# Antibody Fv mutants against an Enterobacteriaceae prophage protein

The target is a prophage protein from Enterobacteriaceae.

Target sequence: MRNNSFPTVITENPYLLDELTYETECVLAILRTINDVSDPHTKSYLVDAAELISTQLLKKLEHNARLEDGDC

Starting Fv, numbered sequentially along each chain: VH: EVQLVESGGGLVQPGGSLRLSCAASGFDIYYHPIHWVRQAPGKGLEWVASILTIVDRISYADSVKGRFTISADTSKNTAYLQMNSLRAEDTAVYYCAREPGPDFFFFLSRGYMGYWGQGTLVTVSS VL: DIQMTQSPSSLSASVGDRVTITCRASQSISNYLAWYQQKPGKAPKLLIYSASTLQSGVPSRFSGSRSGTDFTLTISSLQPEDFATYYCQQSGNYRSLTFGQGTKVEIK

Modelled complex:
């Protein structure tokens, strides 16, 4: 479970890893669902949702990388 | 039509075991989280366990960890709650539930519970 | 675990009254909170999710709001069918969901 490559700031936030995991699971679920969808509007919506979630995930990762690099 | 039907409740002695079933129809449980929530007579709601098969997510309330096991059989479209080492405080009506909303929008749900079964009673008594 | 403290434990009100029920989370849960209505002998019914989003088919007299870790369910004009017990539920920790202890609303 523990991974010593994680930044100390992230491991001190008990819900940050849960949030990152949740968002990653949502994107994974979307990707596994898309091949089962035949309606183009539903596919487009799922792609947009995956992009939104991935963007939010990336922002959280970038923010925490900045904290590790310089602020704490 | 989305439906959830719980079964398998009954009277069991302390230390005993029981398996509850949550038969789903109108959707494929592979894509949707299934939650077990219990309510002791005259008491409030208590979350018990959740499963989301598509991403292999399983979680348990601390009160049942090590004693209860949640699982799903997607070929039967049914989730299960295996309850071992039962105690008097496990006496409750057990509900299964799914997130609100239509198929393929499960990612908008975050452990919210929009569809519920009618419940099945488990009584743990000597 | 995140504790949800719900108040009051019960209340009585007249038809037409504005009713307010509150939940406080023991730590930040963002807007990840739901409200449920339960009538005797029935399964709970989802009213509001994401703190303020009204579930489909729920009357507009129900609303939810958030201020920090304090969450409020409001019934703007109480109706006879609103006699029920109400629960809040957090999913700020999606791996350990918790409910408030409930608020029984009785019609005078």

All structures and effects on binding are computed predictions, not experimental measurements.

## Light-chain Q27→Y and Y32→W

With light-chain Q27→Y and Y32→W, both in CDR-L1, predicted binding is stronger than for the starting Fv. Q27 lies against target Y15 and hydrogen-bonds to it. Y27 keeps the packing, plausibly helped by its aromatic ring, and hydrogen-bonds to target N13 instead. Y32 only grazes target E19, and W32 has no stable contact. Light-chain R95 also gains a salt bridge to target E25. Both mutations are carried forward, although their contributions cannot be separated.

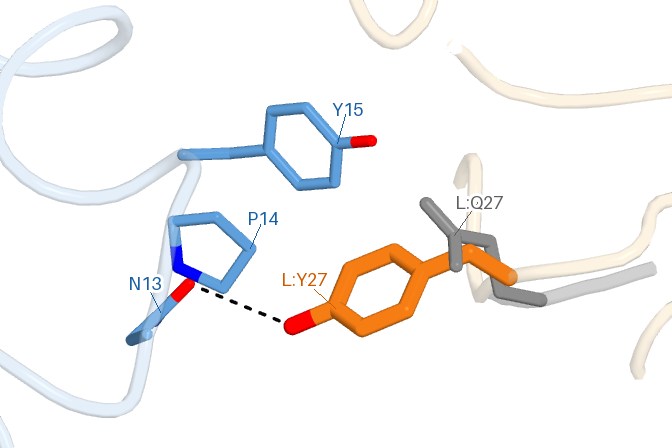
Light-chain Q27→Y beside target N13, P14 and Y15, with the old side chain gray, the new one orange and target residues blue. The close-ups each come from a single predicted structure, whose polar contacts are dashed; the text goes by what most predictions agree on, which may be fewer bonds.

## Heavy-chain F106→I and R110→D

Heavy-chain F106→I and R110→D, in CDR-H3, make a mutant far inferior by the score to the best design so far. F106 rests on target A29 and R110 on target Y22, but the mutant cannot be placed reliably. Aspartate may be repelled by nearby target E19, and isoleucine offers less surface than phenylalanine.

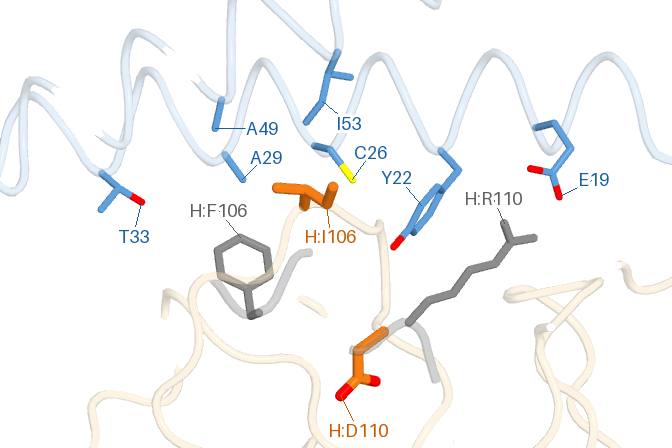
Heavy-chain F106→I and R110→D, overlaid on the earlier pose, with target E19, Y22, A29 and T33.

## Heavy-chain F107→P and light-chain Y27→Q

Predicted binding weakens when heavy-chain F107→P in CDR-H3 accompanies the light-chain reversion Y27→Q. F107 covers target C26 and I30, and its backbone hydrogen-bonds to target Y22. Proline, lacking both the aromatic ring and a backbone NH, keeps no lasting contact. Q27 still meets target Y15 but loses the bond to N13, while heavy-chain F104 leaves target T33 and V37.

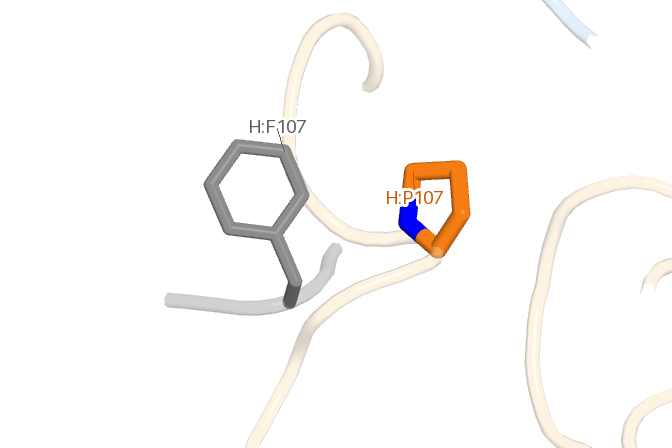
Heavy-chain F107→P, with the old binder overlaid on the new pose and no target residue close enough to draw.

## Heavy-chain R57→K and light-chain Y27→K

The mutant with heavy-chain R57→K in CDR-H2 and light-chain Y27→K is inferior by the score. K57 preserves the salt bridge to target E25 but gives up arginine's packing against Y22. K27 touches and hydrogen-bonds to target Y15, without the bond to N13. Light-chain R95 also loses its bridge to E25. Charge alone may not replace arginine's flat guanidinium group, although either mutation could be responsible.

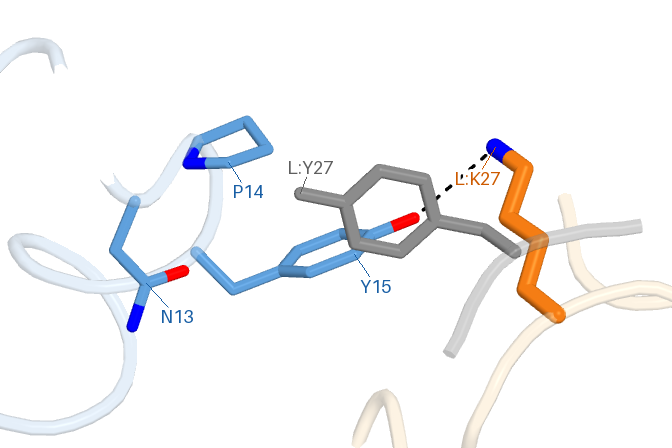
Light-chain Y27→K beside target N13, P14 and Y15.

## Heavy-chain F104→Y and R110→G

Combining heavy-chain F104→Y and R110→G in CDR-H3 gives much weaker predicted binding. F104 sits against target T33, V37 and T42, and R110 against Y22; the mutant has no dependable binding position. Tyrosine may bring a hydroxyl into a partly nonpolar patch, while glycine removes a charged side chain and could loosen the loop.

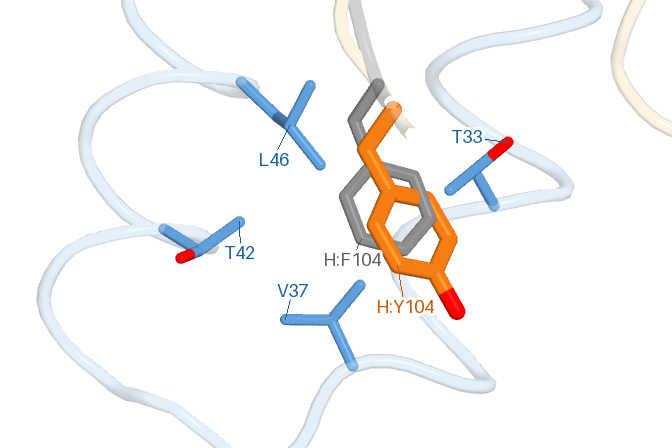
Heavy-chain F104→Y with target T33, V37, T42 and L46.

## Heavy-chain I54→L and light-chain R95→K

Heavy-chain I54→L in CDR-H2 and light-chain R95→K in CDR-L3 together are inferior by the score. L54 retains isoleucine's contacts with target A29 and R32, including the backbone hydrogen bond to R32, and adds T33, which heavy-chain F104 loses. R95 bridges both target D18 and E25, whereas K95 holds only D18. The shorter reach of lysine is a plausible cause.

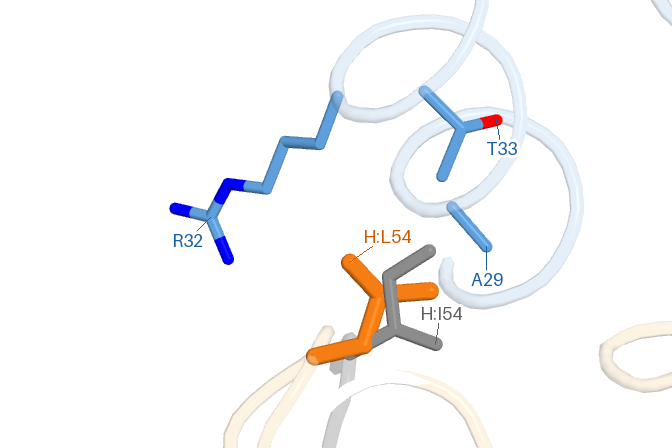
Heavy-chain I54→L with target A29, R32 and T33.

## Light-chain Y94→F and R95→L

Predicted binding is far weaker with light-chain Y94→F and R95→L in CDR-L3. F94 lies against target D18 and Y22 just as tyrosine does. L95 touches target D18 but, being uncharged, forfeits the salt bridges to D18 and E25. Heavy-chain F104 again leaves target T33. The contacts point to the lost charge, though a role for the tyrosine hydroxyl is not excluded.

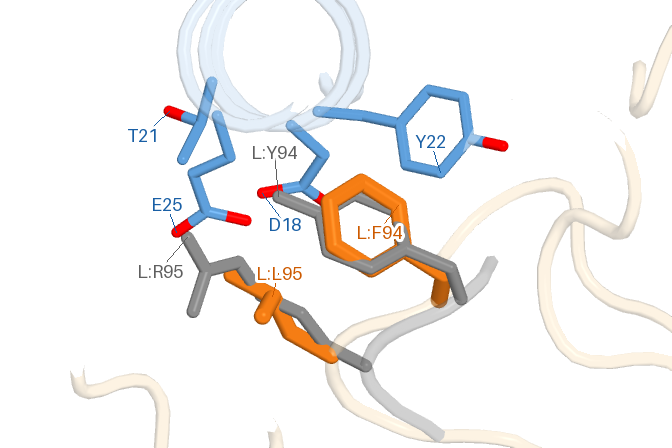
Light-chain Y94→F and R95→L with target D18, T21, Y22 and E25.

## Heavy-chain V55→H and R57→Y

Heavy-chain V55→H and R57→Y, in CDR-H2, yield a greatly inferior mutant by the score. V55 nestles against target E25, L28 and A29, while R57 pairs with E25 and leans on Y22. The mutant's placement is uncertain. Histidine may be too large or polar for the valine site, and tyrosine cannot form a salt bridge.

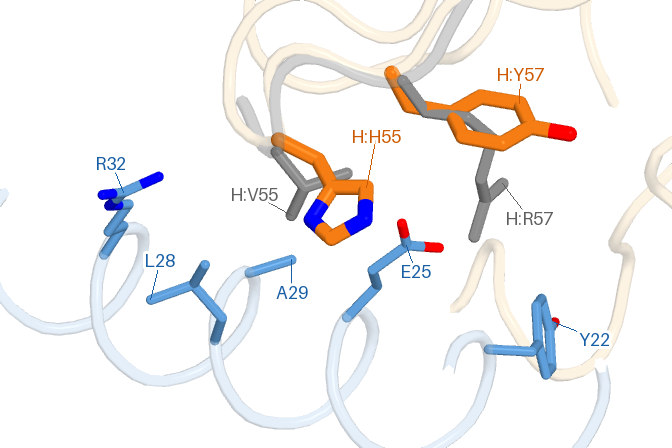
Heavy-chain V55→H and R57→Y, overlaid on the earlier pose, with target Y22, E25, L28 and A29.

## Heavy-chain Y30→Q and V55→D

For heavy-chain Y30→Q in CDR-H1 with V55→D, predicted binding is much weaker, and no reliable complex emerges. Y30 only brushes target R32, so V55 seems the likelier source of the loss. Aspartate there would set a negative charge beside target E25 and against nonpolar L28 and A29.

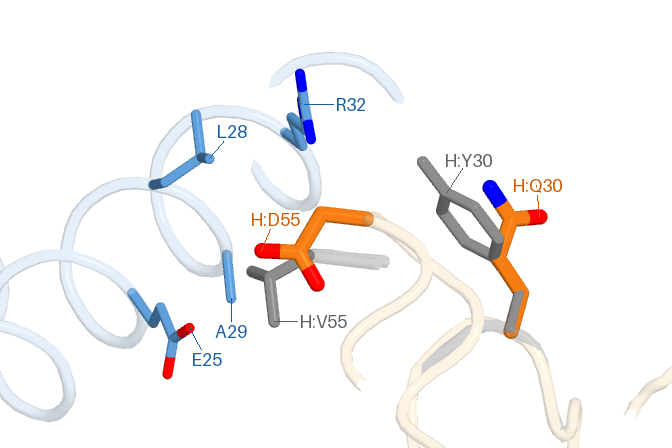
Heavy-chain Y30→Q and V55→D, overlaid on the earlier pose, with target E25, L28, A29 and R32.

## Light-chain Y27→S and R95→L

Light-chain Y27→S with R95→L is far inferior by the score. The small serine keeps neither of tyrosine's contacts with target N13 and Y15. L95 scarcely reaches target D18, and the bridges to D18 and E25 are gone. Heavy-chain V55 and F104 also lose target A29 and T33, respectively, suggesting that light-chain anchors help seat the whole Fv.

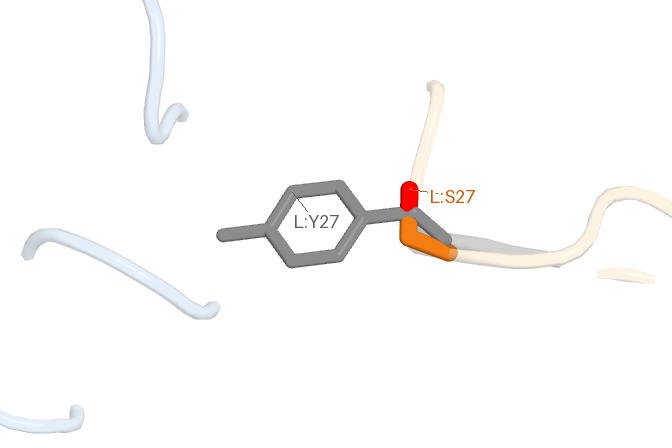
Light-chain Y27→S, with the old binder overlaid on the new pose and no target residue close enough to draw.

## Heavy-chain I54→G and F106→L

Heavy-chain I54→G and F106→L greatly weaken predicted binding. Both original side chains rest on target A29, and I54 also contacts R32. The mutant has no well-defined position on the target. Shrinking both residues probably leaves this stretch of helix poorly covered.

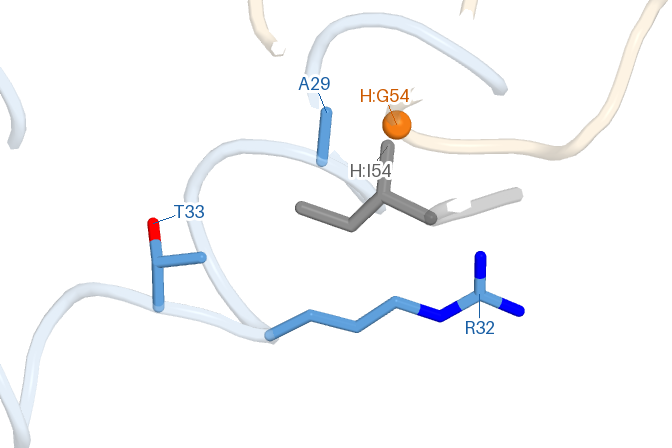
Heavy-chain I54→G with target A29, R32 and T33.

## Heavy-chain I54→E and R57→V

By the score, heavy-chain I54→E with R57→V is greatly inferior. Its contacts cannot be modelled with confidence. Glutamate could in principle pair with target R32, but it replaces a nonpolar group over A29. Valine can neither bridge to target E25 nor easily reach Y22 as arginine does.

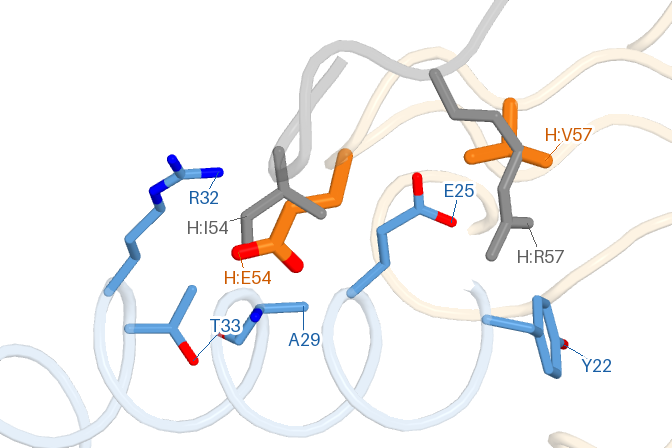
Heavy-chain I54→E and R57→V with target Y22, E25, A29 and R32.

## Heavy-chain I54→F and F105→I

The mutant carrying heavy-chain I54→F and, in CDR-H3, F105→I has weaker predicted binding. The Fv shifts on the target. F54 meets target A29 and I30 but loses R32, and position 105 trades target Y45 for L52. Heavy-chain Y31 moves from target T33 and D36 to L46, heavy-chain V55 loses target L28 and gains C26, and heavy-chain L52 reaches target Y22. These new contacts apparently do not compensate for those lost.

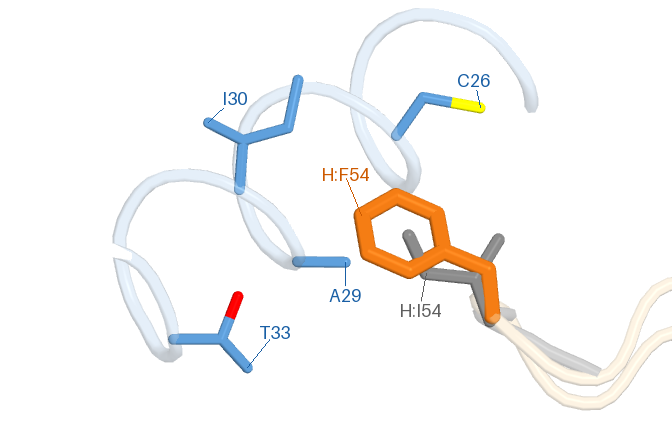
Heavy-chain I54→F, with the old binder overlaid on the new pose, beside target C26, A29, I30 and T33.

## Heavy-chain Y31→T and R110→Y

Heavy-chain Y31→T in CDR-H1, paired with R110→Y, is far inferior by the score. Y31 lies on target T33 and hydrogen-bonds to D36, a span threonine is probably too short to cover. Tyrosine might replace the packing of R110 against target Y22, but not its charge. Without a trustworthy mutant complex, neither explanation can be checked.

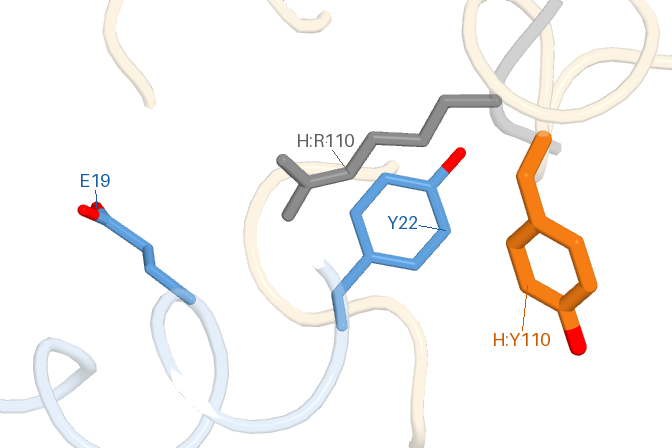
Heavy-chain R110→Y with target E19 and Y22.

## Heavy-chain I54→W and R57→Y

With heavy-chain I54→W and R57→Y, predicted binding is much weaker. The Fv's placement is again unresolved. Tryptophan may overfill the space that isoleucine occupies by target A29 and R32, and tyrosine removes a positive partner of target E25.

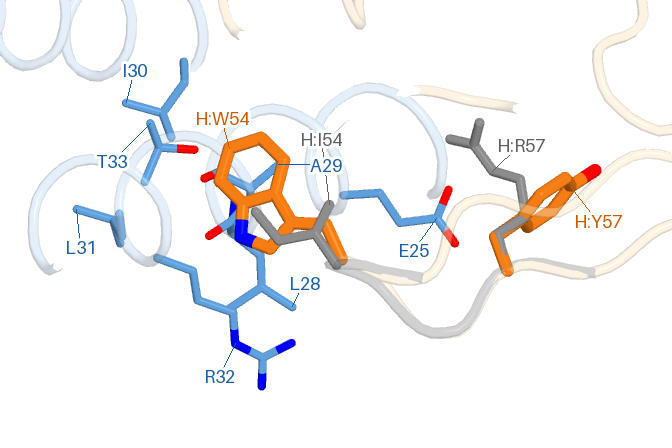
Heavy-chain I54→W and R57→Y, overlaid on the earlier pose, with target E25 and L28 through T33.

## Heavy-chain V55→N and light-chain R95→N

The pairing of heavy-chain V55→N and light-chain R95→N is greatly inferior by the score, and its binding position is uncertain. Asparagine at 55 would put a polar amide against target L28 and A29, where valine fits. At 95 it cannot reproduce arginine's salt bridges to target D18 and E25.

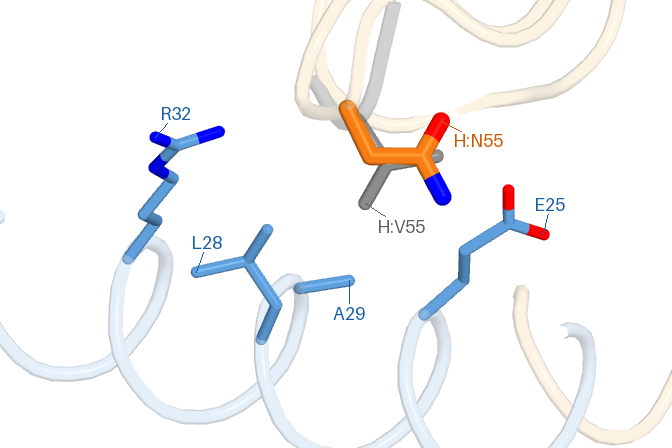
Heavy-chain V55→N, overlaid on the earlier pose, with target E25, L28, A29 and R32.

## Heavy-chain L52→K and light-chain N93→G

Heavy-chain L52→K in CDR-H2 and light-chain N93→G in CDR-L3 give stronger predicted binding than the best design so far. Heavy-chain L52 has no persistent contact, whereas K52 lies against target E25 and forms a salt bridge with it, as light-chain R95 loses its own. N93 rests on target Y15, while G93 only skims Y15 and D18.

Elsewhere in the heavy chain, D56 gains a bridge to target R32, F106 gains target T33, and F104 exchanges target T33 and V37 for Y45. The new charge pairs plausibly help, though glycine may also let CDR-L3 adjust. Both mutations are kept.

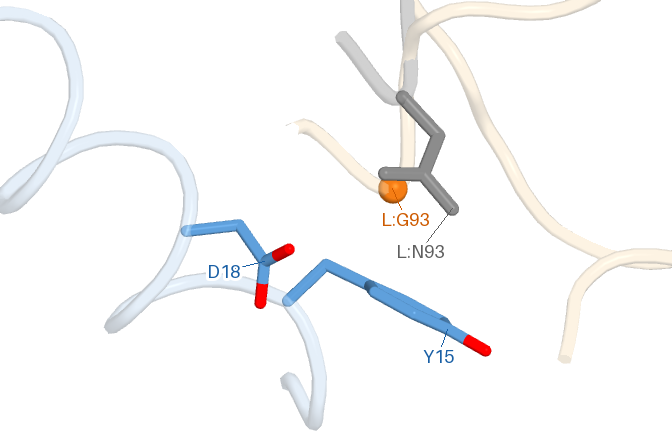
Light-chain N93→G with target Y15 and D18.

## Heavy-chain L52→K with light-chain Q27→Y, Y32→W and N93→G

The best design overall carries these four mutations and is far superior by the score to the starting Fv. Its interface is predicted with moderate confidence.

Final Fv: VH: EVQLVESGGGLVQPGGSLRLSCAASGFDIYYHPIHWVRQAPGKGLEWVASIKTIVDRISYADSVKGRFTISADTSKNTAYLQMNSLRAEDTAVYYCAREPGPDFFFFLSRGYMGYWGQGTLVTVSS VL: DIQMTQSPSSLSASVGDRVTITCRASYSISNWLAWYQQKPGKAPKLLIYSASTLQSGVPSRFSGSRSGTDFTLTISSLQPEDFATYYCQQSGGYRSLTFGQGTKVEIK

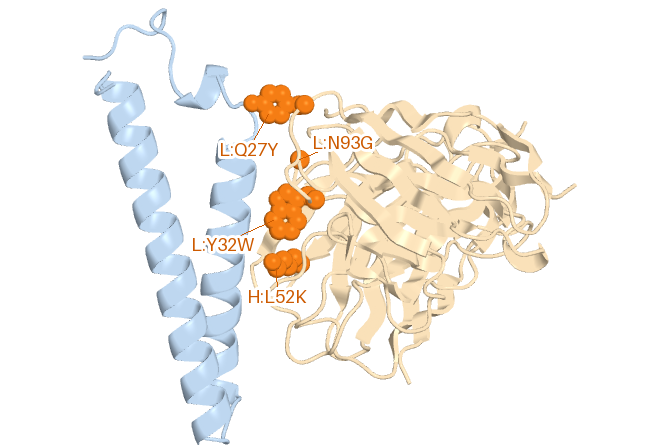
The final complex, with the target pale blue, the binder pale orange and side chains that differ from the start shown as orange spheres.

Because mutations come in pairs, preferences at individual positions remain inferences. The predictions favor positive side chains facing the target's acidic residues: heavy-chain K52 and R57 at E25, heavy-chain R110 at E19, and light-chain R95 at D18. Target R32 takes the opposite charge, from heavy-chain D56.

The target helix around L28 and A29 appears to suit the compact, branched heavy-chain I54 and V55. Aromatic residues carry much of the remainder. Heavy-chain F104 through F107 cover target I30, T33, T42, Y45 and L46, and heavy-chain Y31 spans target T33 and D36. In the light chain, Y27 engages the target loop from N13 to Y15, W32 meets target Y22, and Y94 lies along the target helix from D18 to E25.

The predictions disfavor replacing the interface arginines, even with lysine at heavy-chain 57 or light-chain 95. They also disfavor polar, bulky or glycine replacements in the heavy-chain I54–V55 pair, and exchanging the contacting aromatic rings for smaller side chains.